The target is cytidine deaminase from Pseudomonadota bacteria, an enzyme that converts cytidine to uridine. The site consists mostly of loops, including a proline-rich stretch, bordered by parts of helices and strands.

Target sequence: MSLKSAALTVRENAHAPYSRFKVGAAIRGASGVVYAGCNVENIAYPEGTCAEAGAIAAMVAAGETRLSEVYVVADSPAPVPPCGGCRQKLAEFGDPDVVVTMANLDGVETAMTIGQLLPGAFGAAHMDKG

The starting design is a 90-residue minibinder: GPMDYDDEAYEMMDKYGDFFYEKLKPMMDDMGIMDDEDKMDLMMFWMYHKYIKMYDEEAVMKFMEYLYEEKGFTMDQMMKFYNMLHFPMV

Predicted structure:
Amino acid sequence: MSLKSAALTVRENAHAPYSRFKVGAAIRGASGVVYAGCNVENIAYPEGTCAEAGAIAAMVAAGETRLSEVYVVADSPAPVPPCGGCRQKLAEFGDPDVVVTMANLDGVETAMTIGQLLPGAFGAAHMDKG
Amino acid sequence: GPMDYDDEAYEMMDKYGDFFYEKLKPMMDDMGIMDDEDKMDLMMFWMYHKYIKMYDEEAVMKFMEYLYEEKGFTMDQMMKFYNMLHFPMV
């Protein structure tokens, strides 16, 4: 199963009544299995979860803790990178060289590695300093 | 302004600002924020927090102080904005 196909399909199920911004994410586990998730908003805004978190939750629930590839798709004028929280969640489970592809519904894609998205992660500067 | 935003923040505003403004506008309207300049201030800091410096607690406290002291936001408005900062989008 392609990550693009999985991300596009799961995006349709997003619960985004507050922003109307539906996001789909797919990750490939170290086994080659694809896991998918979409954003789930909540009226108590902090209780919502991003699409990447949903995909990770599915992977971990299946007993896997390492991801090797990420695809994220949303209906935006240009591909939107993951927010800092989602970058940190990806970095917990993927090595710095893992490729994250970001796409919009018009087929525009851009790619960055986890290391590029979160350049302080290794060092954390040893704690993301925000 | 209250924040010393870097070039990365301004570049992101140029590329995505109109998009995020439209997505966040209903939440800002719900907070009772009517002034467009206030909405732009909130959205600019939201983008900075979410995409540039998420764990910068000092910046969050400084911006909240600005909202209280200079903009006269109520505690209810400030709590709603704080919740908006934790709204997961992508």

Nothing here is measured; every structure and outcome is a prediction. Each mutant is made from the best design so far, the current lead, and compared with it.

## Mutant 1: M89V and V90I

At the binder's tip, M89 rests on target F21, while V90 touches target F21, V23 and V80 and shares a backbone hydrogen bond with C83. With M89V and V90I, the binder is predicted to perform like the starting design, which remains the lead.

I90 reaches target V72 and P82 but loses the hydrogen bond, and V89 only grazes the surface. Gains and losses may cancel.

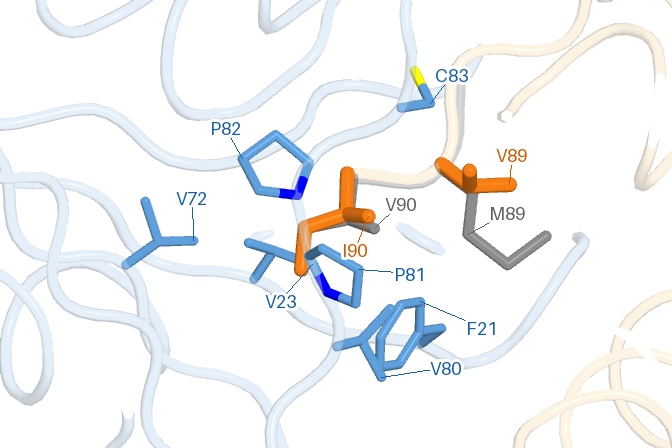
M89V and V90I near target F21, V23 and V80, with old side chains gray, new ones orange and target residues blue. Each close-up shows one of several predicted models, with close polar atoms joined by dashes; some don't hold up in repeat predictions, and the text doesn't count them.

## Mutant 2: K53N

Binder K53 lies in a loop and makes no lasting target contact. The K53N variant is expected to bind no differently from the current lead and is not kept. Asparagine does not engage the target either, which probably explains why removing the charge matters little.

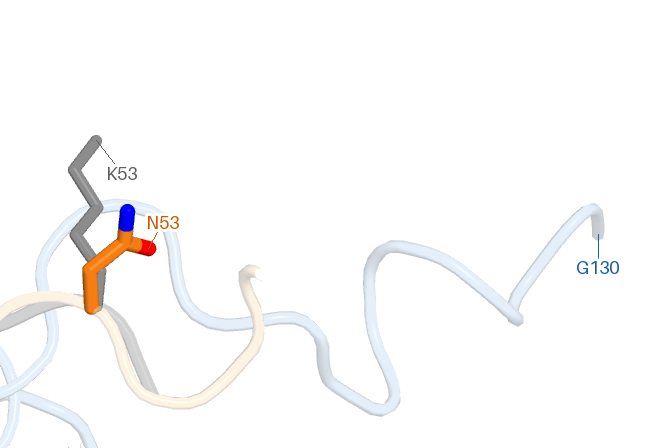
K53N, with target G130.

## Mutant 3: Y51W

Y51, in the binder's second helix, lies against the target stretch from V80 to C83. Y51W is a predicted improvement and becomes the current lead.

Tryptophan still packs against V80, P81 and C83, and hydrogen bonds to the target backbone at P81 and P82. Its broad ring and NH donor plausibly suit a loop offering both nonpolar surface and backbone carbonyls. Binder Y16 and F20 also gain contacts with this loop.

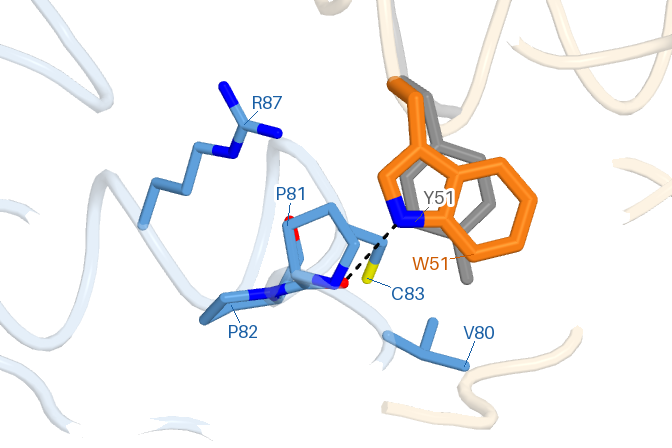
Y51W beside target V80, P81, P82 and C83.

## Mutant 4: K23Q and M54V

K23, in the binder's first helix, touches target F21 and hydrogen bonds to the backbone of R20. Binder loop residue M54 covers target G84. Together, K23Q and M54V hurt predicted binding and are dropped.

Q23 loses the hydrogen bond and only brushes the target, while V54 trades G84 for target L118. Both side chains may be too short, but the pair does not show which is responsible.

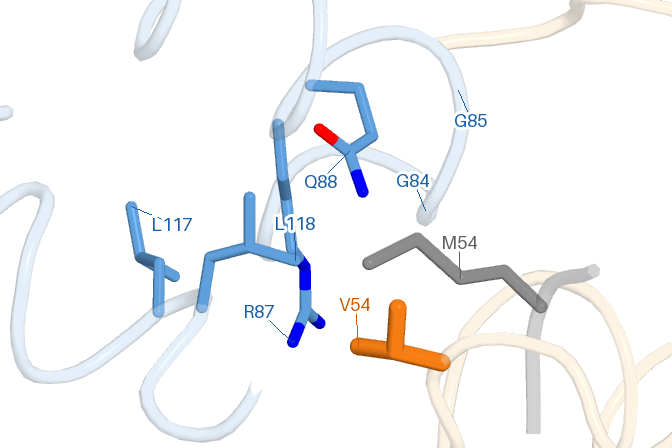
M54V near target G84, R87 and L118.

## Mutant 5: E65D

E65, in the binder's third helix, has no stable contact with the target. The E65D variant's affinity is estimated to be close to that of the current lead, which stays. Aspartate keeps the charge and also makes no contact, so the interface probably sees little change.

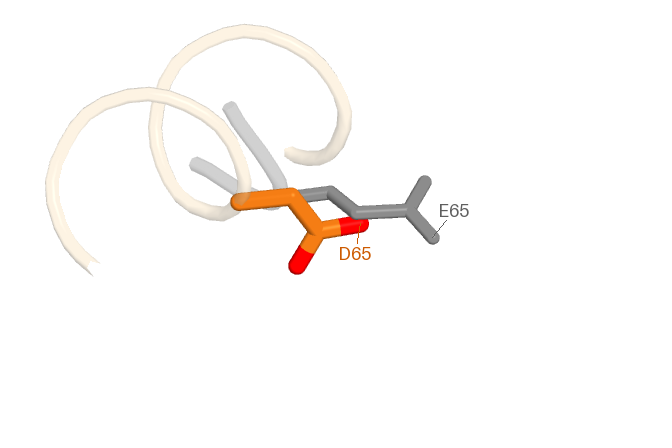
E65D, with no target residue near enough to draw.

## Mutant 6: M54W and N83D

Binder M54 touches target G84, and N83, in the binder's fourth helix, touches target P46. With M54W and N83D, the binder is predicted to outperform the current lead, and both are carried forward.

W54 spans target G84 and L118, while D83 stays on P46. Glycine has no side chain, so a flat ring can lie close to its backbone while reaching a nearby leucine. That is a plausible source of the gain, although N83D may contribute.

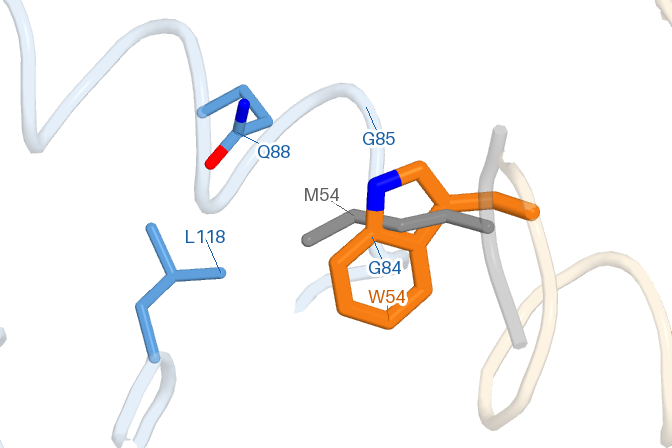
M54W near target G84, G85, Q88 and L118.

## Mutant 7: F87P

F87, in the binder's tail, contacts target S19, E41 and Y45. The F87P variant is predicted to be a far weaker binder than the current lead and is discarded.

No reliable bound arrangement emerges, so there are no new contacts to interpret. Proline removes the aromatic ring and restricts the backbone just before binder P88, and either change could unseat the tail.

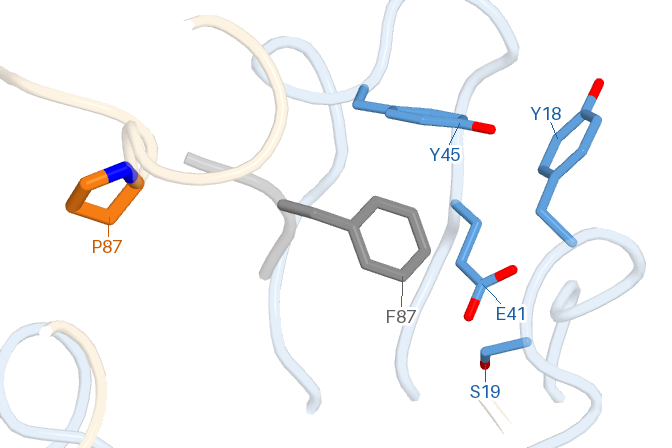
F87P laid onto the lead's pose, near target S19, E41 and Y45.

## Mutant 8: V90W

Binder V90 sits against target F21 and V23, with its backbone bonded to C83. V90W comes out as a computed regression, so valine stays.

Tryptophan touches more of the target, including V72, A74, P81 and P82, but the backbone hydrogen bond disappears. The bulky ring may displace the end of the chain, a reminder that more contact need not mean a better fit.

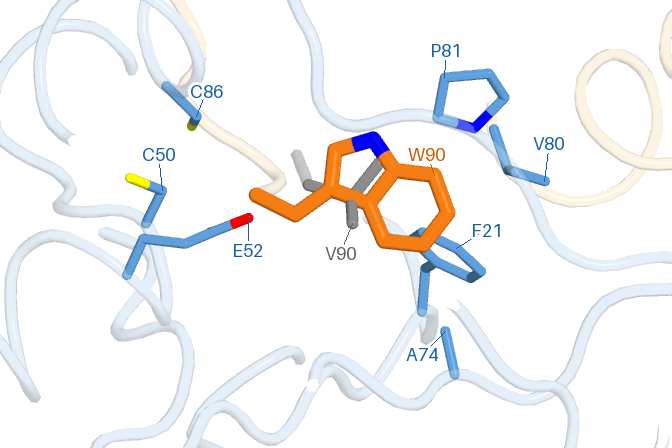
V90W among target F21, A74, V80 and P81.

## Mutant 9: W54I

Now consider W54I, which replaces the binder ring bridging target G84 and L118. It is expected to hurt binding and is not kept.

Isoleucine holds G84 and meets target R87 but loses L118. Hydrophobic character alone seems insufficient, perhaps because a compact, branched side chain cannot span the same surface.

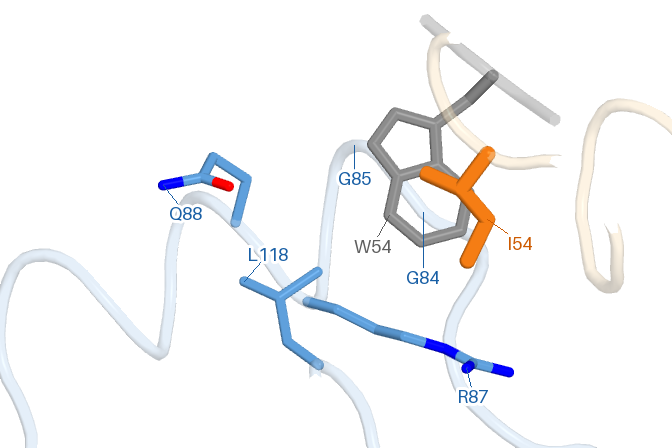
W54I near target G84, R87 and L118.

## Mutant 10: K23S and D83W

Binder K23 lies along target R20 and F21 and bonds to the R20 backbone, while binder D83 touches target P46. With K23S and D83W, affinity is estimated to be lower than the current lead's, and neither is retained.

W83 adds target A44, but S23 merely skims target Y18 and S19. Lost reach at position 23 is a likely cost, though the tryptophan cannot be cleared of blame.

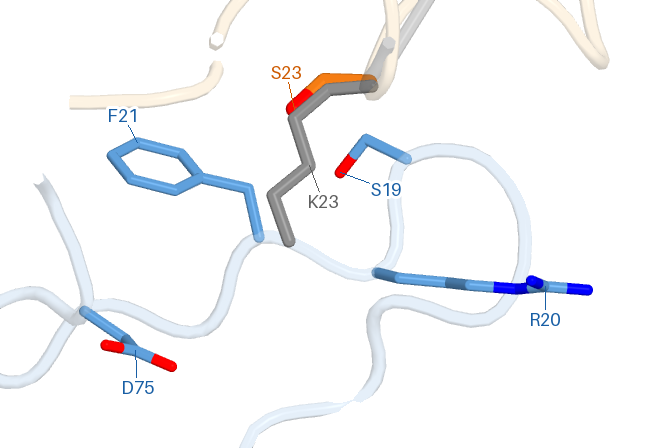
K23S near target S19, R20, F21 and D75.

## Mutant 11: W51L

Binder W51 covers target V80, P81 and C83 and bonds to the P81 backbone. With W51L, the binder is predicted to underperform the current lead, so tryptophan remains.

Leucine loses all of those contacts, leaving a hydrogen bond from its backbone to target R87. Binder F19, F20 and V90 lose contacts too, suggesting that the large ring helps seat other parts of the interface.

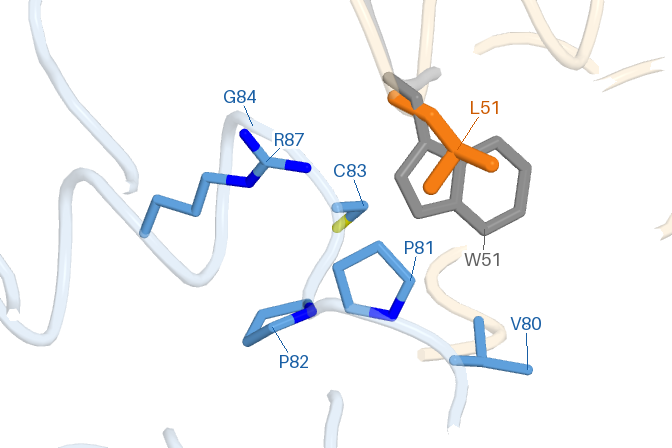
W51L beside target V80, P81, C83 and R87.

## Mutant 12: D83I and M89H

Binder D83 rests on target P46, and binder M89 on target S19 and F21. The variant carrying D83I and M89H is modelled as a much weaker binder than the current lead and is set aside.

I83 adds target Y45. H89 leaves F21, bonds to the target backbone at Y45 and G48, and lies against G48, T49 and C50, while binder P88 loses G48. Histidine may be competing for the proline's place, although its effect is not isolated.

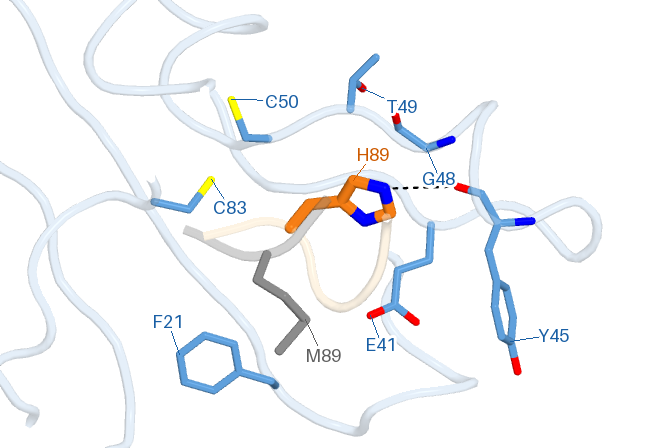
M89H near target F21, Y45, G48, T49 and C50.

## Mutant 13: W54Y

W54Y puts a smaller aromatic ring where the binder's tryptophan contacts target G84 and L118. The prediction is a step back from the current lead, which keeps W54.

Tyrosine touches target G84, G85 and Q88 but misses L118. Methionine and isoleucine also miss L118, and valine misses G84, so tryptophan's advantage may lie in covering both.

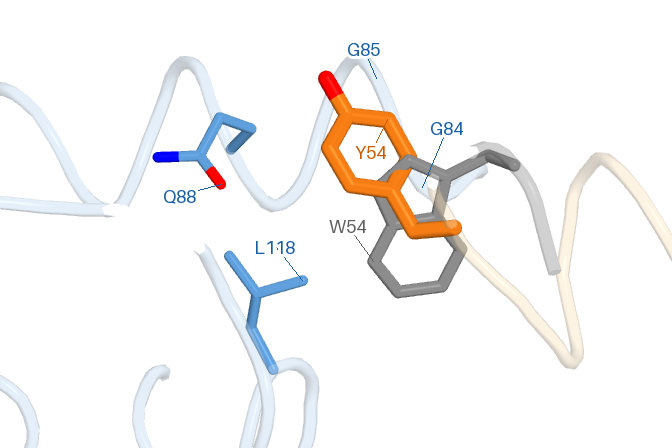
W54Y near target G84, G85, Q88 and L118.

## Mutant 14: D6S and K23R

Next come D6S and K23R. Binder loop residue D6 has no persistent target contact, whereas K23 touches target R20 and F21 and bonds to the R20 backbone. The pair helps predicted binding, and both join the current lead.

R23 lies against target S19 and F21 without that hydrogen bond, and S6 stays unengaged. Elsewhere, binder Y55 gains packing and a hydrogen bond with target Q88. Arginine's long, flat-ended side chain may suit this loop, but the contacts do not settle which mutation helps.

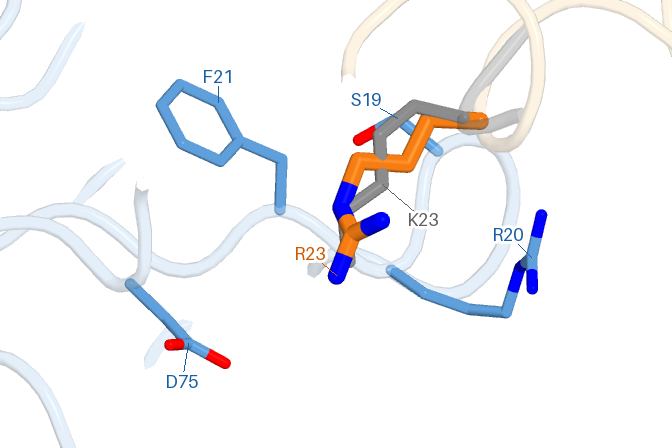
K23R near target S19, R20, F21 and D75.

## Mutant 15: R23S

R23S shortens the binder side chain lying on target S19 and F21. This variant's affinity is estimated to be lower than that of the current lead, so arginine stays.

Serine scarcely reaches the target. Binder M27 also loses target S19, and binder Y55 loses target Q88. As a single mutation, this supports the inference that position 23 needs length, positive charge or both.

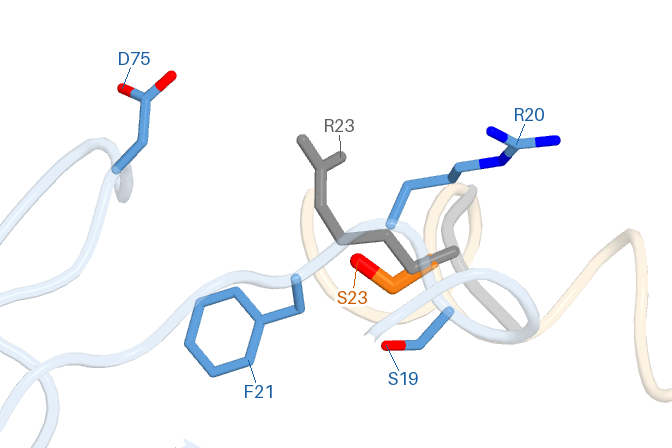
R23S near target S19, R20, F21 and D75.

## Mutant 16: D56Y and V90Y

Binder loop residue D56 has no regular target partner, while V90 nestles among target F21, V23, V80 and P82. With D56Y and V90Y, the binder is predicted to fall far short of the current lead, and both are dropped.

The variant has no dependable modelled placement on the target. Crowding at position 90 would agree with the V90W result, but D56Y could also contribute.

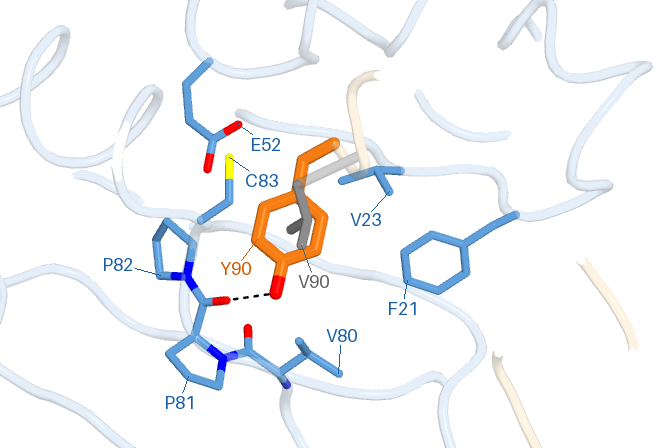
V90Y among target F21, V23, V80 and P82.

## Mutant 17: F87M

Binder F87 contacts target S19, E41 and Y45. The F87M variant is predicted to be a stronger binder than the current lead and replaces it.

Methionine keeps E41 and Y45 but gives up S19, and neighbouring binder P88 gains target P46. A flexible nonpolar side chain may let the tail settle better, without the backbone restriction that proline imposes.

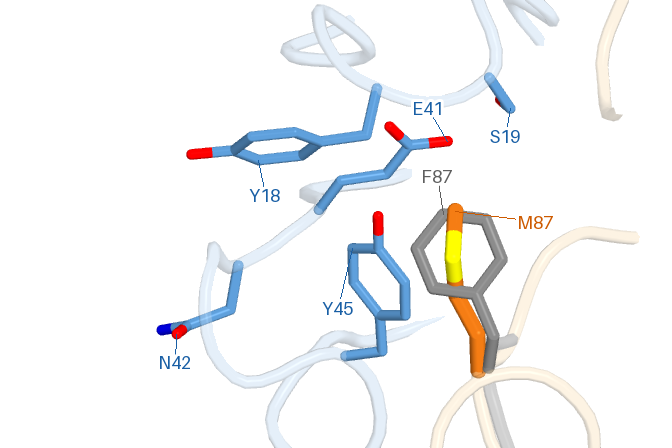
F87M near target S19, E41 and Y45.

## What the predictions favor

The best design overall is mutant 17, carrying D6S, K23R, Y51W, M54W, N83D and F87M. Its predicted binding is far better than that of the starting design.

Final sequence: GPMDYSDEAYEMMDKYGDFFYERLKPMMDDMGIMDDEDKMDLMMFWMYHKWIKWYDEEAVMKFMEYLYEEKGFTMDQMMKFYDMLHMPMV

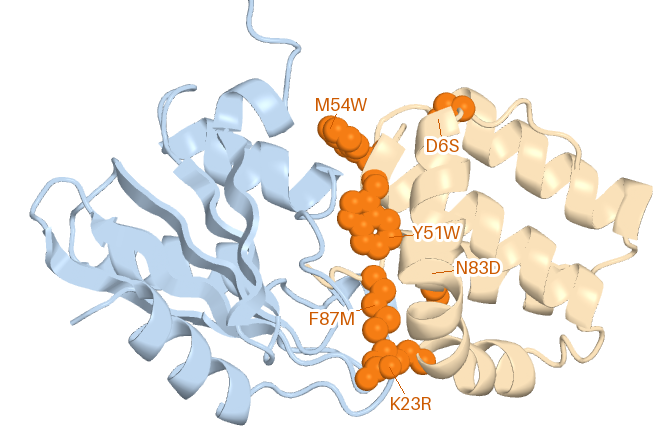
The final complex, with the target pale blue, the binder pale orange and side chains that differ from the start as orange spheres.

The predictions favor broad aromatic side chains along the target's proline-rich loop and beside it. Tryptophan at binder position 51 combines packing with a hydrogen bond to the target P81 backbone, and tryptophan at 54 bridges target G84 and L118. Binder Y16, F19 and F20 add aromatic contacts around target F21 and D75 to P81, though no mutant tests them.

At binder position 23, a long, positive side chain is preferred. In the final model, arginine lies on target S19 and F21 and forms a salt bridge with D75.

In the binder's tail, the favored arrangement has flexible M87 on target E41 and Y45, P88 on target P46 and G48 to C50, and M89 on target F21. A small, branched hydrophobic residue at 90 fits against target F21, V23 and V80.

The predictions argue against leucine at binder position 51, smaller side chains at 54, short ones at 23, proline at 87 and large rings at 90, and less certainly against histidine at 89. Mutations tried alone at positions that do not contact the target leave predicted binding about the same.